# Mutating a minibinder against Cystatin-B

The target is Cystatin-B from Percomorphaceae.

Target sequence: MLLPENLQNSHQVETDSSPTEASLSVKMESFPGGYTDPRPATEEIQKYCNEVKQQVQAKTHKVFAEFKAVMYRSQVVEGIKYIIEVQVNECDYIHVQIFQALPCYGGEIFMYGVQEHHKKDDPLVPF

Starting binder sequence: GPGSSSSYYYLKIYKFLIDWYEKNGFVFSEEEKRRFREYLKEDSKNPSFSIRKAAKILAQVLLNN

Predicted starting complex, target first:
Amino acid sequence: MLLPENLQNSHQVETDSSPTEASLSVKMESFPGGYTDPRPATEEIQKYCNEVKQQVQAKTHKVFAEFKAVMYRSQVVEGIKYIIEVQVNECDYIHVQIFQALPCYGGEIFMYGVQEHHKKDDPLVPF
Amino acid sequence: GPGSSSSYYYLKIYKFLIDWYEKNGFVFSEEEKRRFREYLKEDSKNPSFSIRKAAKILAQVLLNN
Repeated sequence: MLLPENLQNSHQVETDSSPTEASLSVKMESFPGGYTDPRPATEEIQKYCNEVKQQVQAKTHKVFAEFKAVMYRSQVVEGIKYIIEVQVNECDYIHVQIFQALPCYGGEIFMYGVQEHHKKDDPLVPF
Repeated sequence: GPGSSSSYYYLKIYKFLIDWYEKNGFVFSEEEKRRFREYLKEDSKNPSFSIRKAAKILAQVLLNN
């Protein structure tokens, strides 16, 4: 992803840098504000969960036959941070954190955290 | 369009960010949009204005709900 300031900017003074784990972490961590109240998952949220499902399975060393997004919260950063309640069987839930970059930063979507062994309606607490 | 390139530039960033965040499930009140647009207009006068700063302004507007 190239400079976000290239939309139209003759007064740009900000130093360009390539995305790295540290750079992405700074972009996510330095923003004011908080997460929204919990909301029911949409088809779009389920789509993002499906896009990171392989990452989640690799991290947890499990194969999930069910992977249904139920509730989520989101936060404005240089993109969006999500925390999502995902049902993985009748009684078992996990919490998944996903980052979606703004299109000007490449628009990538990736999982950056997962907590297993949650119960239905456990509070969605950023971790 | 009208007037000044400064007017166009910040409005393009405004529309880009609002459209993108709304597409991704955010809901903004008319008051939040009005404040975001006004703050964005003011920040666009600074040489350091950038889409990163615009996103931070949006996040700050939401903090005041």

All structures and outcomes below are computed predictions, plausible but not verified by measurement.

## The middle of helix 3

The first candidate carries A55→M in binder helix 3, and computed binding goes down sharply. The alanine rests against target F31, while methionine also reaches target E78 and L102. Nearby, binder A59 trades target P32 for F31, and binder L63 trades target G33 for P32. The extra bulk probably disturbs how the helix sits, so the starting design remains the template, the best design so far on which each candidate is built.

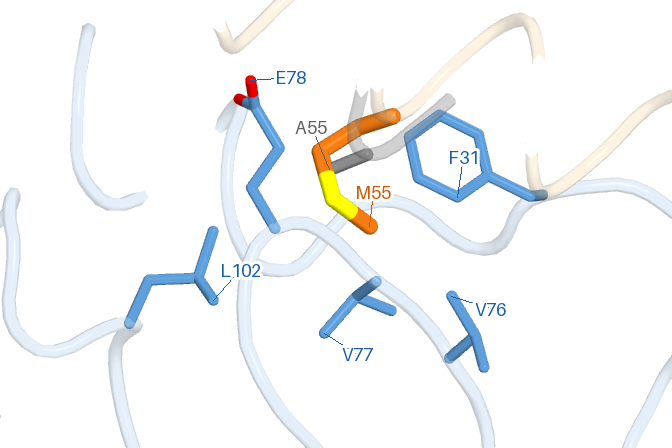
A55→M beside target F31, V76, V77, E78 and L102, with the old side chain in gray, the new one in orange and target residues in blue. In every panel, a dashed line is a polar contact in that particular model; only those that persist from model to model count as bonds in the text.

## Helix 1 and the following loop

Y21→R, in helix 1, is predicted to be severely damaging. The tyrosine lies against target V76, G79, I80 and L102 and hydrogen-bonds to the backbone of target V77 and G79. With arginine, the binder cannot be placed reliably. A flexible, charged chain is presumably a poor substitute for a ring that covers nonpolar surface while holding a hydroxyl in position.

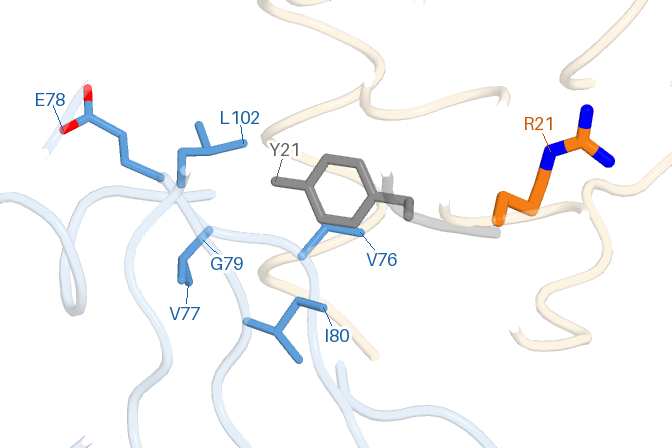
Y21→R overlaid on the template's pose, with target V76 through I80 and L102.

In the loop after helix 1, F26→W is computed to be strongly unfavorable. Phenylalanine fits against the target's strand residues S74, Q75, V76 and I80, whereas the tryptophan candidate has no well-defined binding mode. Both side chains are aromatic, which suggests that the larger ring is the wrong shape for this patch.

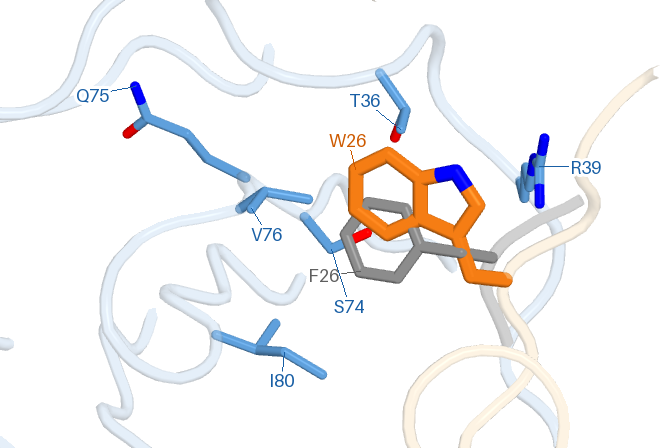
F26→W overlaid on the template's pose, with target T36, R39, S74, Q75, V76 and I80.

With F26→D at the same position, computed binding drops steeply. Again the complex is too uncertain to read. Aspartate would take the ring away from target V76 and I80 and put a charge beside them. Together with the tryptophan result, this points to a need for a hydrophobic group of about phenylalanine's size.

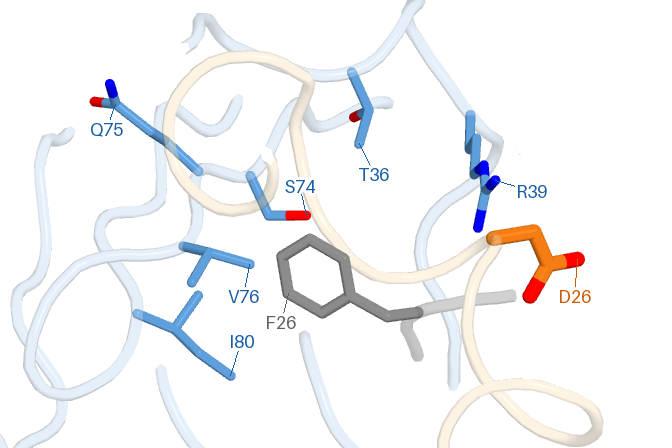
F26→D on the template's pose, among target T36, R39, S74, Q75, V76 and I80.

The neighboring loop mutation G25→L is expected to hurt badly. The glycine backbone hydrogen-bonds to target R39, and the leucine candidate yields no dependable arrangement. Glycine just past a helix often adopts backbone angles that are costly for other residues, so leucine may distort the turn that presents binder F26.

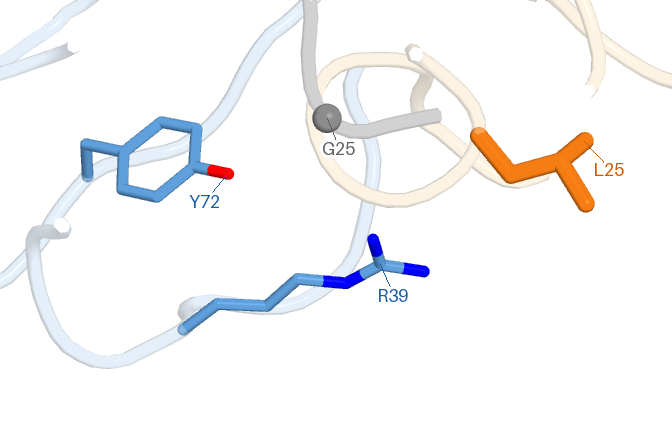
G25→L superimposed on the template's pose, near target R39 and Y72.

The next candidate combines Y21→Q and N24→I in helix 1 with I51→V in helix 3, and is predicted to be very damaging. In the template, binder N24 hydrogen-bonds to target Y48 and Q100 and touches target I80, while binder I51 meets target C104. Isoleucine cannot make those side-chain hydrogen bonds, and glutamine lacks the ring of binder Y21. No trustworthy complex emerges, and the blame cannot be assigned to a single mutation.

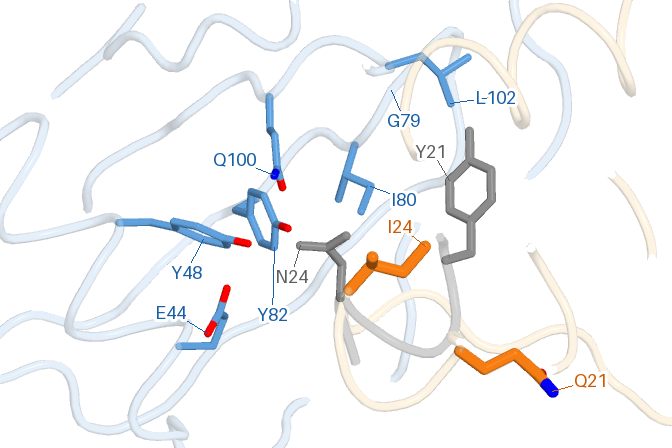
Y21→Q and N24→I on the template's pose, with target E44, Y48, G79, I80, Y82, Q100 and L102.

## Helix 3 near target C104

On its own, I51→E is computed to be favorable. Glutamate touches target C104 just as isoleucine does, but the binder settles differently. Binder F28 now reaches target V76, binder R52 meets target Y105, and binder A55 meets target L102. In exchange, binder F16 and L17 leave target L102, and F16 also leaves target C104. The benefit may come from this reseating, since the glutamate shows no new salt bridge. This candidate becomes the template.

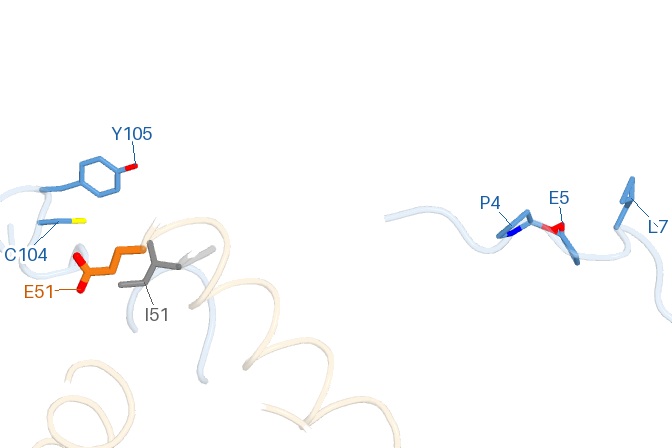
I51→E with target P4, E5, L7, C104 and Y105.

## Across the three helices

Computed binding falls a long way when Y21→F in helix 1 joins Q60→R and L63→F in helix 3. Binder F21 keeps target V76 and I80 but, lacking the hydroxyl, loses the hydrogen bonds to the backbone of target V77 and G79. Binder position 60 has no stable partner before or after, and position 63 stays against target G33.

The binder also moves: its R52 loses the salt bridge to target E78, and its A55 leaves target L102. New contacts from binder L17 to target L102 and from binder N24 to target Y48 evidently do not compensate. The missing hydroxyl is a reasonable suspect, although this candidate does not isolate it.

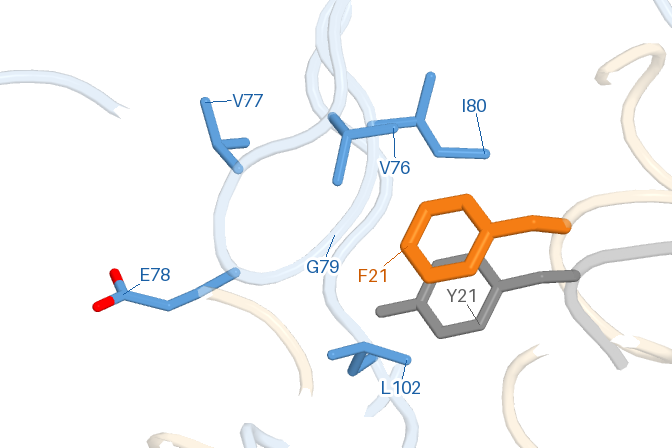
Y21→F beside target V76 through I80 and L102.

R37→K, in helix 2, is predicted to be highly damaging. Neither side chain makes lasting contact with the target, and the positive charge is retained. Even so, the binder shifts, its F28 leaving target V76 and its A55 leaving target L102, while its N24 gains a hydrogen bond to target Y48. Arginine might support the binder's own fold, but the contacts at this position do not explain the result.

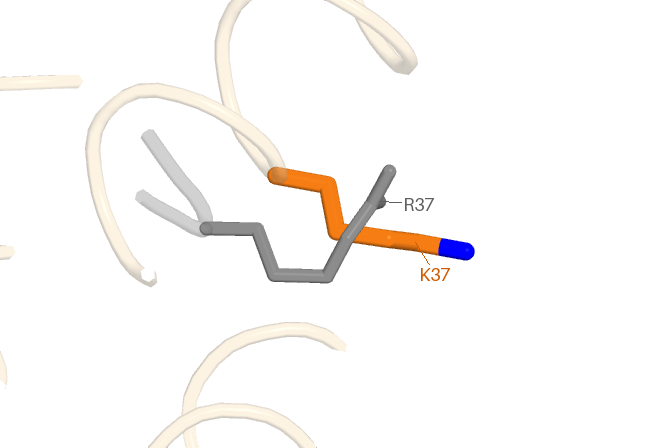
R37→K, with no target residue close enough to draw.

Together, the helix 3 mutations A55→L, L62→E and L63→M are computed to be very unfavorable. The template's residues touch target L102, V76 and G33, respectively, and their replacements cannot be located with any certainty. Glutamate would bring a charge to the nonpolar target V76, and leucine may crowd binder position 55 as methionine seemed to. Either could contribute.

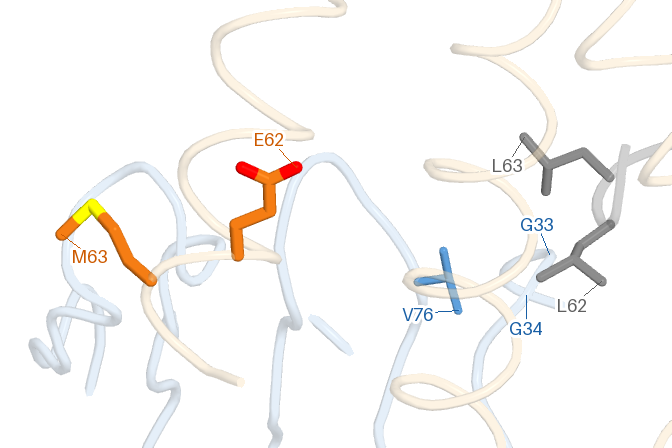
L63→M and L62→E overlaid on the template's pose, with target G33, G34 and V76.

With K56→R, also in helix 3, computed binding goes down. Lysine simply lies against target E78, whereas arginine forms a salt bridge with it. However, the binder shifts and its F28 loses target V76. An exposed ion pair competes with water and often yields little, so it may not repay the lost hydrophobic contact.

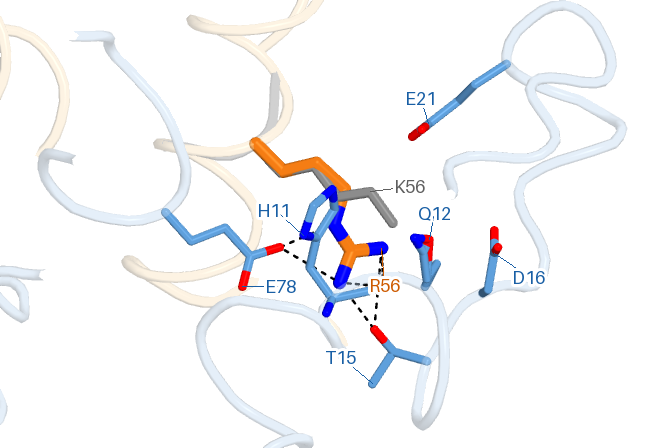
K56→R with the template laid onto the new pose, showing target H11, Q12, T15, D16, E21 and E78.

A candidate bearing F16→S in helix 1 and R52→V and L62→P in helix 3 is expected to hurt binding. Serine gives up the phenylalanine's contact with target P103. Valine still touches target E78 and Y105 and adds target L102, but cannot keep the arginine's salt bridge to E78. Proline loses target V76 and may bend the helix, which would fit binder L63 leaving target G33 as the pose changes. These costs cannot be separated here.

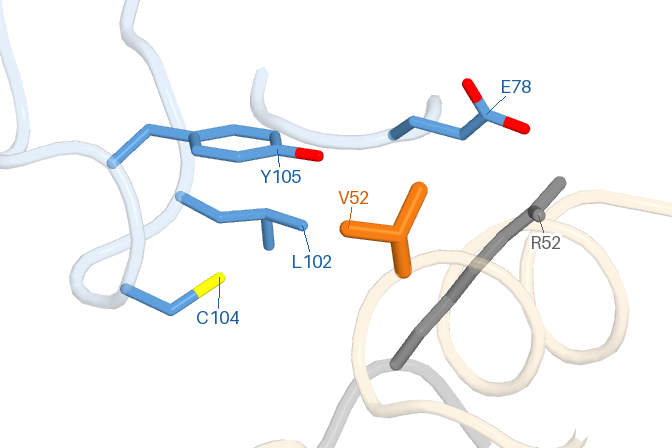
R52→V among target E78, L102, C104 and Y105.

## The binder's aromatic positions and their surroundings

W20→S, in helix 1, sends computed binding far down. The tryptophan spans target G79 and I80 on one side and target Q100, L102 and P103 on the other, bridging neighboring segments of the chain. The serine candidate finds no convincing position on the target, probably because so small and polar a side chain leaves that broad surface uncovered.

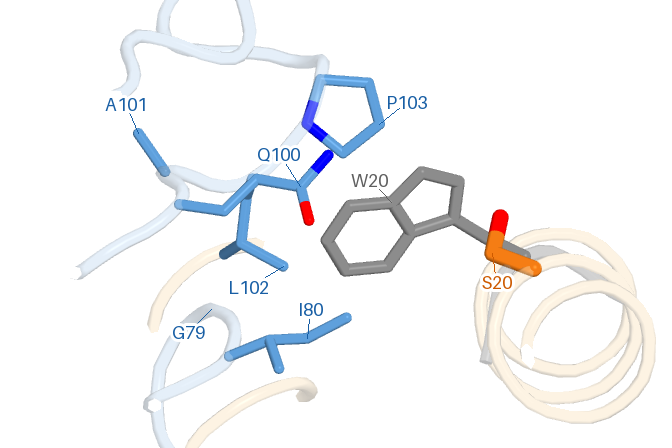
W20→S on the template's pose, with target G79, I80 and Q100 through P103.

The loop mutation F28→Y is computed to be deeply unfavorable. Phenylalanine leans on target V76, and with tyrosine the binding geometry becomes uncertain. The only addition is a hydroxyl, so there may be no room or hydrogen-bond partner for it, either at the interface or within the binder.

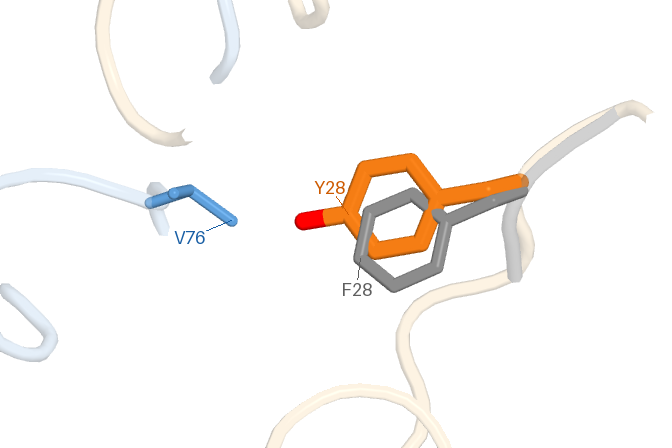
F28→Y superimposed on the template's pose, beside target V76.

Combining V27→S in the loop, Y39→L in helix 2 and Q60→E in helix 3 is predicted to be advantageous. None of these positions holds a steady contact with the target before or after, so the interface offers no direct explanation. An effect on the binder's fold or surface charge is possible, but no single mutation can take the credit. All three join E51 in the new template.

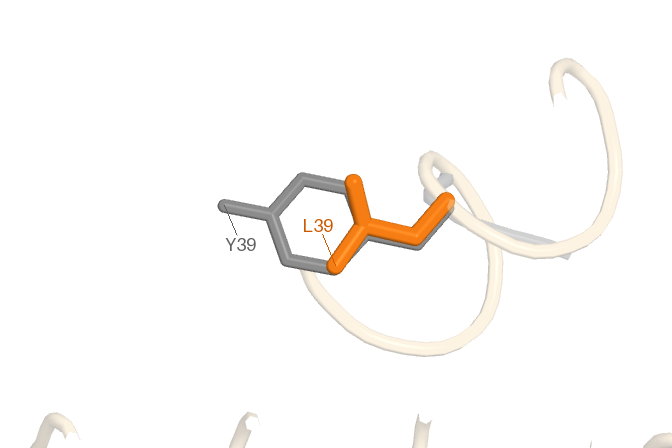
Y39→L, with no target residue near enough to be shown.

Made on that template, Y14→F and W20→F in helix 1 plus K56→R in helix 3 are expected to hurt greatly. Beforehand, binder Y14 has no regular target partner, binder W20 spans the surface around target I80 and L102, and binder K56 touches target E78. The new complex is too poorly defined to compare. K56→R was already unfavorable on the previous template, and shrinking the tryptophan may add to the cost.

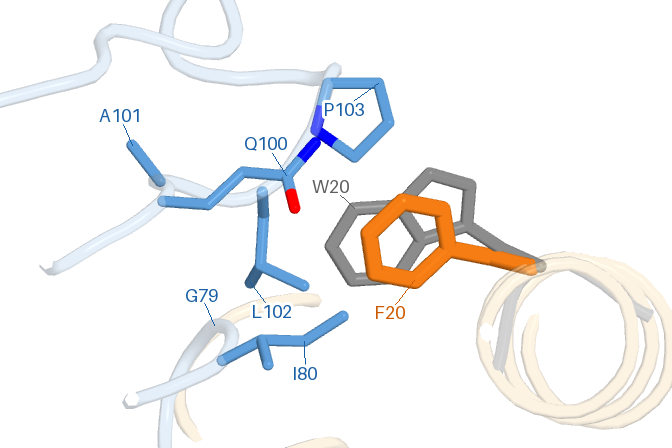
W20→F overlaid on the template's pose, with target G79, I80 and Q100 through P103.

Taken alone, W20→F is predicted to be severely damaging. Phenylalanine retains target I80, L102 and P103 but no longer reaches target G79 or Q100, and binder F28 slips off target V76. This mutation is thus enough for a large computed loss. As with serine, the likely reason is that the site needs the full breadth of the indole ring.

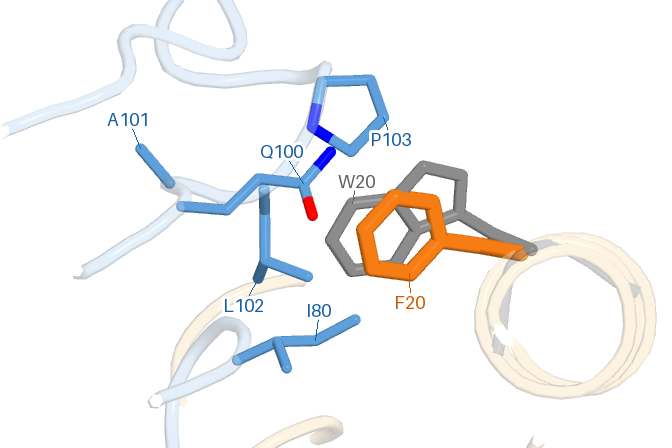
W20→F with the template laid onto the new pose, showing target I80 and Q100 through P103.

## The interface as a whole

The best design carries V27→S, Y39→L, I51→E and Q60→E, and its computed binding is far above that of the start, with a confidently predicted interface.

Final binder sequence: GPGSSSSYYYLKIYKFLIDWYEKNGFSFSEEEKRRFRELLKEDSKNPSFSERKAAKILAEVLLNN

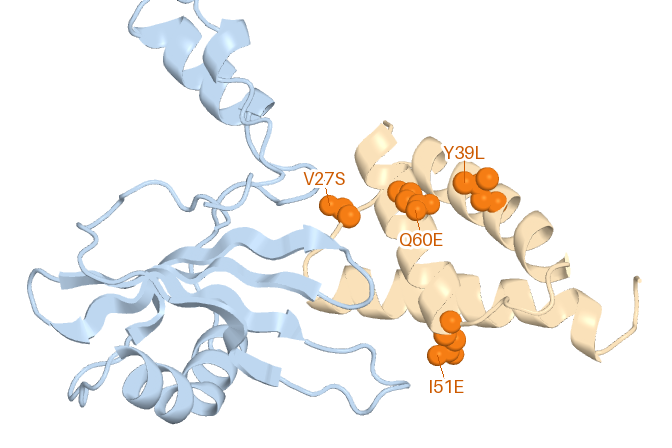
The final complex, with the target in pale blue, the binder in pale orange and the side chains that differ from the start as orange spheres.

The predictions favor a binder that surrounds the target's V76 to I80 segment with closely fitted aromatic side chains. On the binder, that means tryptophan at 20 to bridge toward target Q100, L102 and P103, tyrosine at 21 to combine packing with hydrogen bonds to the target backbone, and phenylalanines at 26 and 28 against target V76. Glycine is preferred at binder position 25, where the backbone meets target R39.

Along binder helix 3, they favor glutamate at 51 beside target C104, a small alanine at 55 against target L102, and lysine over arginine at 56. Binder R52, paired with target E78, and binder L62, against target V76, also look worth keeping, although they were changed only in combinations. Away from the contacts, the favored binder retains R37 and takes S27, L39 and E60 as a set.

The changes to avoid, by these predictions, are resizing the central aromatic rings, making them more polar, and adding bulk at binder positions 25 or 55. An extra contact or salt bridge is not expected to help if it unsettles the packing elsewhere.